The target is a DUF3024 domain-containing protein from Amycolatopsis, or possibly one domain of it. The site spans a helical stretch, neighbouring strands and loops, and mixes charged with hydrophobic side chains.

Target: MAIPELALRQIERWCAQRVPEHLRDRLRVECRVRDGVVTIVELRTDDDSEQGIAQLRFDEFGIWSMLRSDGRGGWLADPDAPVASTPPPLLSEI

Starting nanobody: QVQLVESGGGLVQAGGSLRLSCAVSGRTSSFKGVGWFRQAPGKEREFVATISWRDGETLYADSVKGRFTISRDTAKNMVFLQMNSLKIEDTALYYCAVALYPYQLLLREEEGYNYWGQGTQVTVSS

Folding the sequences together gives this model.
Amino acid sequence: MAIPELALRQIERWCAQRVPEHLRDRLRVECRVRDGVVTIVELRTDDDSEQGIAQLRFDEFGIWSMLRSDGRGGWLADPDAPVASTPPPLLSEI
Amino acid sequence: QVQLVESGGGLVQAGGSLRLSCAVSGRTSSFKGVGWFRQAPGKEREFVATISWRDGETLYADSVKGRFTISRDTAKNMVFLQMNSLKIEDTALYYCAVALYPYQLLLREEEGYNYWGQGTQVTVSS
Repeated sequence: MAIPELALRQIERWCAQRVPEHLRDRLRVECRVRDGVVTIVELRTDDDSEQGIAQLRFDEFGIWSMLRSDGRGGWLADPDAPVASTPPPLLSEI
Repeated sequence: QVQLVESGGGLVQAGGSLRLSCAVSGRTSSFKGVGWFRQAPGKEREFVATISWRDGETLYADSVKGRFTISRDTAKNMVFLQMNSLKIEDTALYYCAVALYPYQLLLREEEGYNYWGQGTQVTVSS
């Protein structure tokens, strides 16, 4: 199921607002969209390293869920994370 | 908007132990992590340990891993650093610092932290 455009814009805005201006020459947060999955990544611009933060997944029933990064390139379920019909409840838990 | 007060520093013989405390006050509902840094005379301030406020996950500098333990008391808004098996090279001014957002690539860096305490001195003698 394709991600609704409003939902994608909410995620993109959240990512754009993560890093305050004084850190933007050192750090960025990007959202990377593939099918029904949005991968949120933190990038260190001074050495090009990156670290996964979360994956937001939109399923066939129109429900968003979240995986968290394990810090080693993998993803873990978070049993305390909400499921929701829109992104903001998940974004607030990151 | 956040104030930090360190305590528990002092003079201790090598091999001994100390427990540092950091009391966090002010707008405490907004911070996401607390770290400890230290600065020895003539050296740059360096990362020691950090703890995530949400889930209690910890990260340590290699030089202290296995000897130091960071912990938190969320009810009292306090963070502790238990320092065991102290060495002369652990002598430093120890600062606690608060992060409003736990930037994963800056957890070991001063720039990842928004508010800083004044420091508490730890002196390890032979």

All structures and binding effects here are computed, not measured. Numbering runs sequentially along each chain. Each round mutates the template, the best nanobody so far; the starting one cannot be placed reliably on the target.

## Round 1

What does Y101K+E109D do in CDR3? It is predicted to strengthen binding, and both mutations enter the template. A pose emerges in which K101 grazes target R18 and the acidic D109 forms a salt bridge with target R26. Either mutation could be responsible.

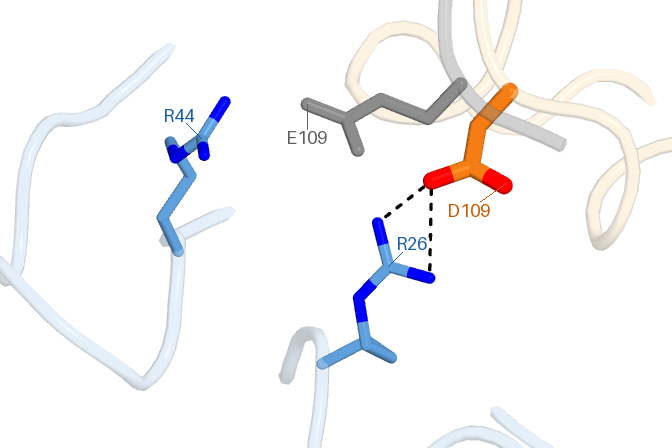
E109D near target R26 and R44, with the old side chain gray, the new one orange and target residues blue. Dashes in these pictures mark polar contacts in a single prediction; some don't hold up in repeat predictions, and the text doesn't count them.

## Round 2

How does Y103H+D109N fare? Predicted affinity decreases sharply, and the pose becomes unreliable. The template's Y103 lies against target R18, V19, L23 and L27 and hydrogen-bonds to the R18 backbone. Histidine offers that greasy patch less surface, while asparagine lacks the charge that pairs with target R26; both may matter.

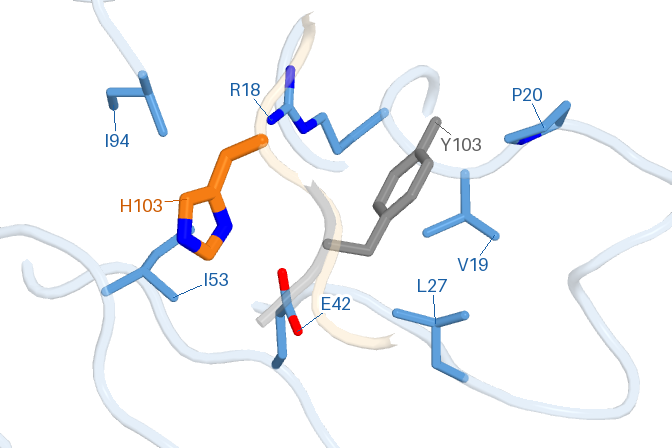
Y103H laid onto the template's pose, near target R18, V19 and L27.

## Round 3

What follows from K101Y+Q104P? The variant is a poorer predicted binder, with no dependable placement. It gives up the lysine beside target R18 and the glutamine that touches target E42, Q51 and I53. Proline has no backbone NH, so it may disrupt Q104's backbone hydrogen bond to E42.

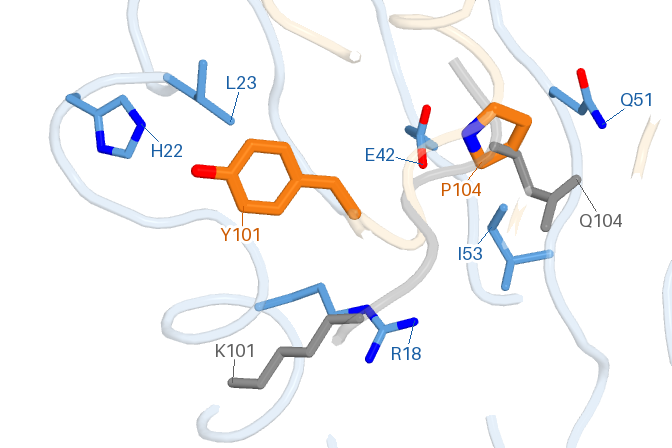
Q104P and K101Y near target R18, E42 and Q51.

## Round 4

What about Y103P+L105K? It is predicted to be severely damaging, leaving the pose uncertain. Proline removes the aromatic ring, and lysine puts a charge where the nanobody's L105 rests against target E42, L43, R44 and Q51. Both changes plausibly cost hydrophobic packing.

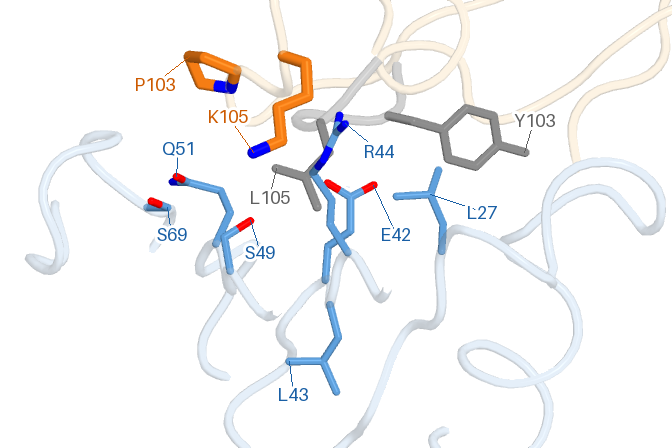
L105K and Y103P, with target L27, E42, R44 and Q51.

## Round 5

Where does Y103F+Q104P lead? It is predicted to weaken binding, and no clear pose remains. Phenylalanine keeps the ring that lies on target V19 and L27 but drops the hydroxyl. Proline at 104, shared with round 3, is a suspect, though not isolated.

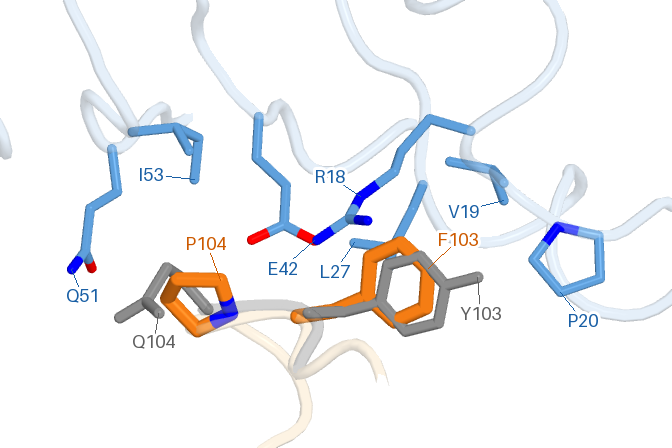
Y103F and Q104P near target R18, V19, L27 and E42.

## Round 6

What happens with F31V+Q104A? The variant is superior by the score and becomes the template. Position 31, in CDR1, makes no lasting target contact before or after. A104 sheds glutamine's packing yet keeps the backbone hydrogen bond to target E42, while neighbouring L105 now also reaches target L27 and E50. The smaller residue may let the loop settle, although F31V could contribute indirectly.

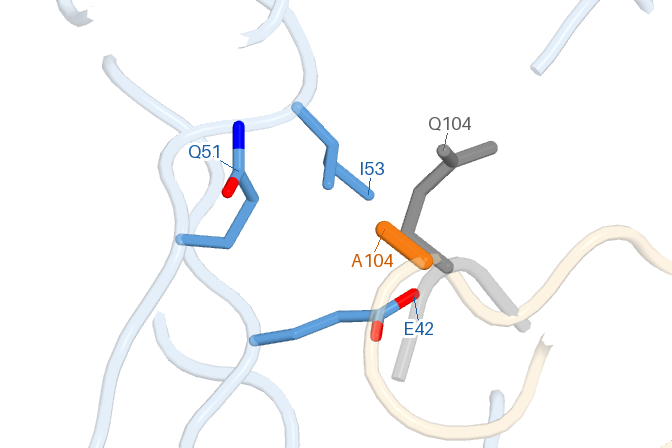
Q104A beside target E42, Q51 and I53.

## Round 7

How does K101H+L105M compare? It is a much poorer predicted binder and cannot be placed with confidence. K101 only brushes target R18, whereas L105 nestles among target L27, L43 and their neighbours, with backbone hydrogen bonds to E42 and R44. Flexible methionine may fit less well than branched leucine, but histidine could share the blame.

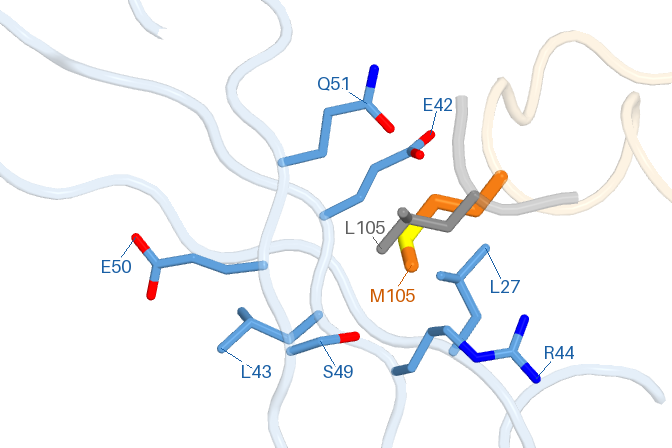
L105M among target L27, E42, L43 and R44.

## Round 8

What is the effect of K101R+A104P? Predicted affinity decreases. R101 hydrogen-bonds to the backbone of target R18, though it also brings like charges together. P104 touches target Q51 but loses the backbone bond to E42, as expected without an NH. L105 also loses target E50, and D109 a salt bridge to target R44, suggesting that the loop shifts.

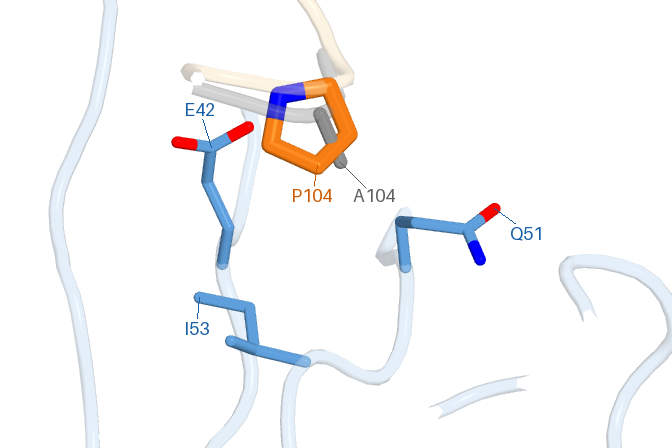
A104P beside target E42, Q51 and I53.

## Round 9

And A104R+L105K? The pair is far inferior by the score. Both positions keep their backbone hydrogen bonds. R104 adds packing against target E42 and Q51, and K105 hydrogen-bonds to target S49 but leaves L43 and E50. The contacts hardly explain so large a drop; crowding positive charge near target R44 is one possibility.

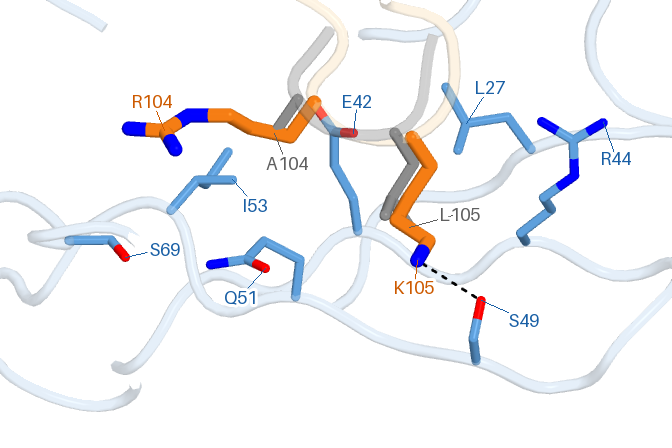
L105K and A104R near target E42, R44, S49 and Q51.

## Round 10

What comes of P102I+G112A in CDR3? It is predicted to be advantageous, and both mutations join the template. P102 only skims target R18, E42 and I94, whereas I102 makes a backbone hydrogen bond to R18, perhaps through its newly available NH. A112 lightly touches target L23, where glycine had no stable contact. The nanobody's Y103 also gains target P20, and its E111 a backbone bond to target H22.

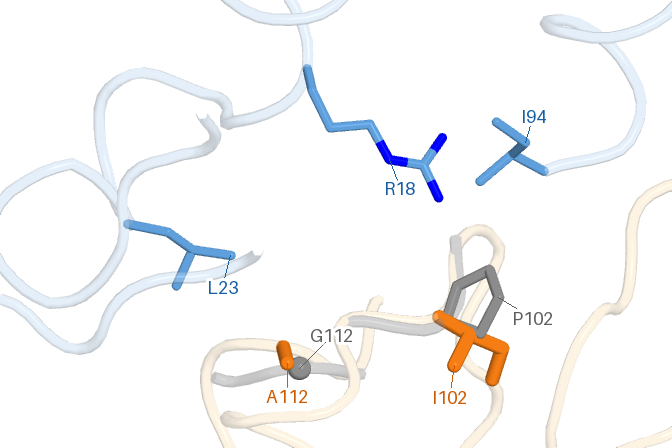
P102I and G112A near target R18, L23 and I94.

## Round 11

What does K101R+Y103F change? It is predicted to be tolerated, with no clear gain, so the template stays. F103 keeps the hydrophobic contacts and adds target E42, but loses the hydrogen bond to the target R18 backbone. I102 loses its bond to R18 too, while R101 gains one and may compensate. The ring seems to matter more than its hydroxyl.

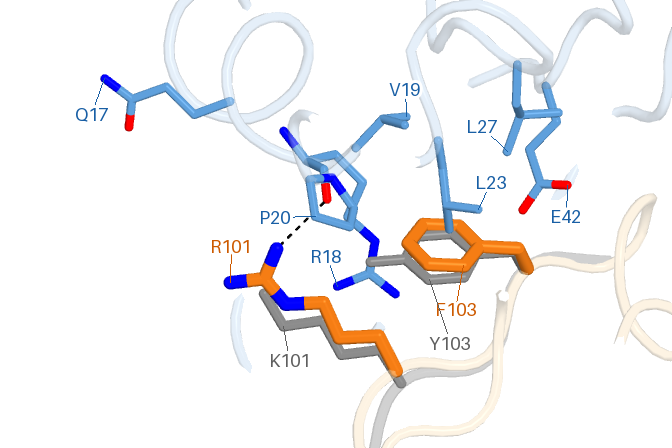
Y103F and K101R near target R18, V19, P20 and L23.

## Round 12

How does Y103N+D109E turn out? It is predicted to weaken binding greatly, and the placement becomes doubtful. Glutamate keeps the charge that pairs with target R26. Small, polar asparagine cannot cover target V19, P20, L23 and L27 as tyrosine does, making it the likelier cause.

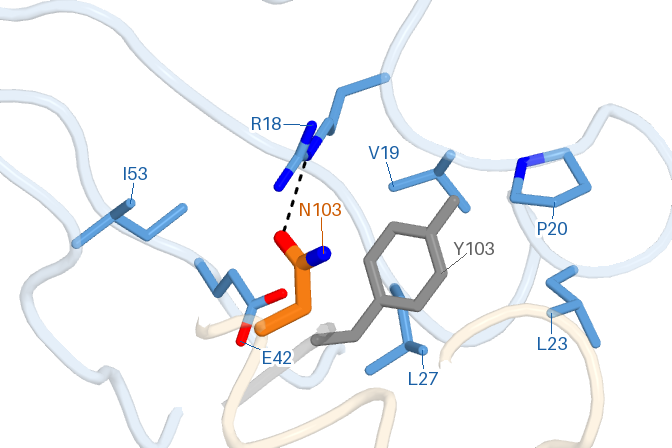
Y103N near target V19, P20, L23 and L27.

## Round 13

What do we get from K32R+N114D? Predicted affinity is essentially unchanged, and neither is kept. Position 32 in CDR1 and position 114 in CDR3 have no persistent target contact in either form. The nanobody's E111 stops packing against target R26, at no evident cost.

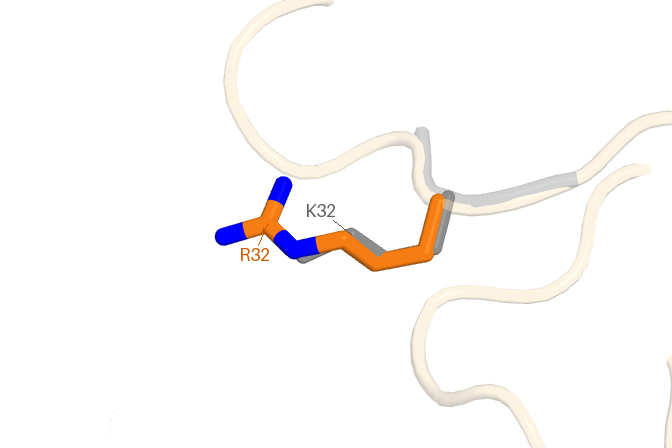
K32R, with no target residue close enough to draw.

## Round 14

What is the result of R54T+L105F? The variant is inferior by the score. In CDR2, R54 forms a salt bridge with target D78 and leans on the like-charged R68; threonine does neither. Bulkier F105 reaches target S49 but loses L27 and the backbone bond to R44. Smaller shifts follow, including loss of E111's bond to target H22. Either mutation could explain the decline.

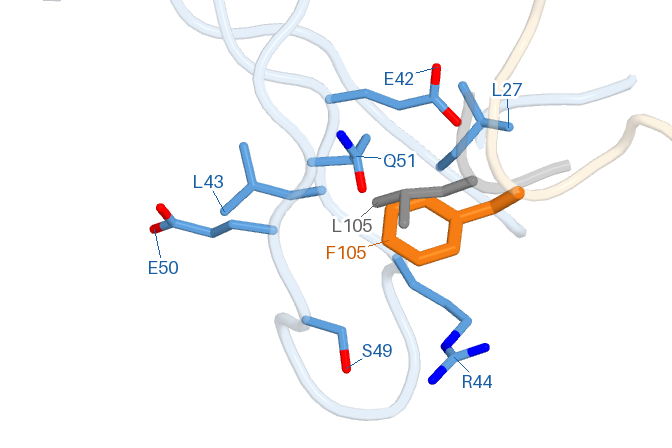
L105F among target L27, E42, R44 and S49.

## Round 15

How does D109E+E110A perform? It is an equally good predicted binder, roughly, and the template stands. The longer E109 bridges to target R44 as well as R26, while position 110 has no regular contact either way. Either acid appears to suit 109, which points toward Y101K in round 1 and Y103N in round 12.

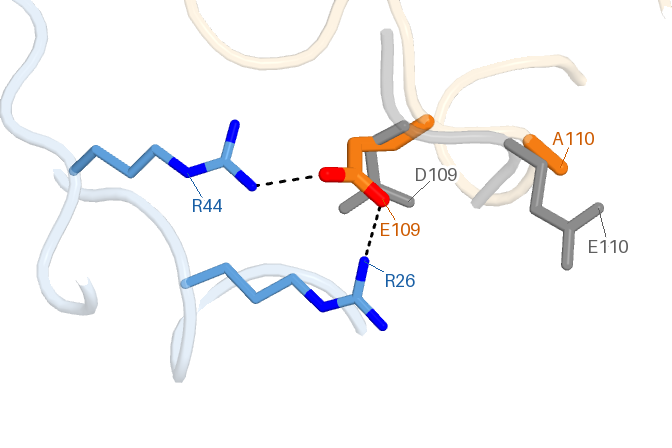
D109E and E110A near target R26 and R44.

## Round 16

What does L105T+E111Q bring? It is predicted to be damaging. T105 keeps the backbone bonds and adds a hydrogen bond to target E42, but no longer reaches L27, L43 or E50. Q111 still bonds to target H22, yet trades the salt bridge with R26 for a neutral hydrogen bond. The new polar contacts apparently do not repay the lost packing and charge.

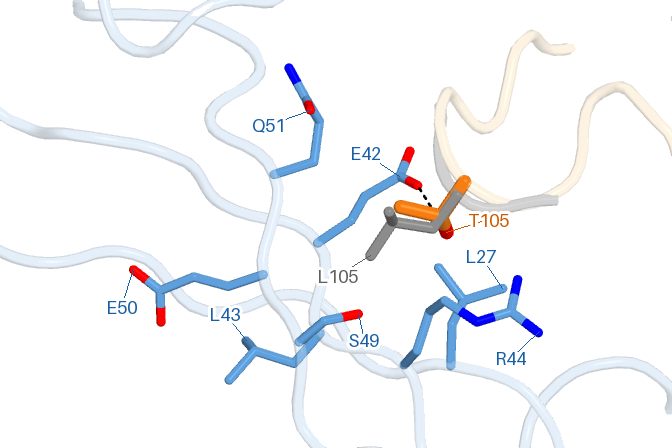
L105T among target L27, E42, L43 and R44.

## Round 17

What happens with R54L+Y103F? Predicted affinity decreases. L54 only grazes target R68, E93 and I94, and the salt bridge to D78 is gone. F103 again keeps its packing without the hydroxyl, while K101 gains a hydrogen bond to the target R18 backbone. Since Y103F is tolerated alongside K101R, losing R54 is the likelier cause.

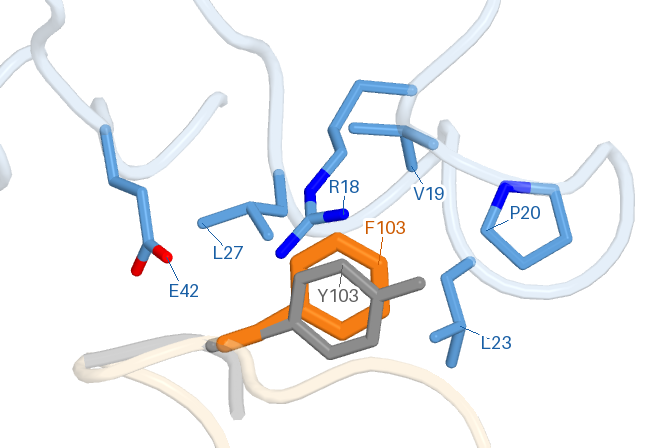
Y103F near target R18, V19, L23 and L27.

## What the target wants

The best design comes from round 10 and carries F31V+Y101K+P102I+Q104A+E109D+G112A. It is a far better predicted binder than the start, with a moderately confident interface.

Final nanobody: QVQLVESGGGLVQAGGSLRLSCAVSGRTSSVKGVGWFRQAPGKEREFVATISWRDGETLYADSVKGRFTISRDTAKNMVFLQMNSLKIEDTALYYCAVALKIYALLLRDEEAYNYWGQGTQVTVSS

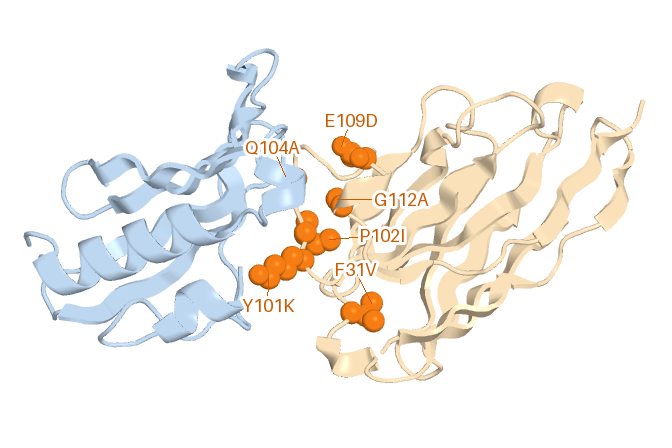
The final complex, with the target pale blue, the nanobody pale orange and side chains that differ from the start as orange spheres.

The predictions favor a hydrophobic core in CDR3: tyrosine or phenylalanine at 103 against target V19, P20, L23 and L27, leucine at 105 between target L27 and the E42–R44 strand, and L106 against target L23 and L27. Backbone hydrogen bonds flank it, from isoleucine at 102 to target R18 and from a small residue at 104 to target E42.

Around that core, they favor acids at 109 and 111 facing target R26, arginine at 54 facing target D78, and lysine or arginine at 101 despite nearby target R18. They disfavor proline at 104, losing the six-membered ring at 103, replacing L105 and removing the salt bridges. Because mutations come in pairs, each single-position preference remains an inference.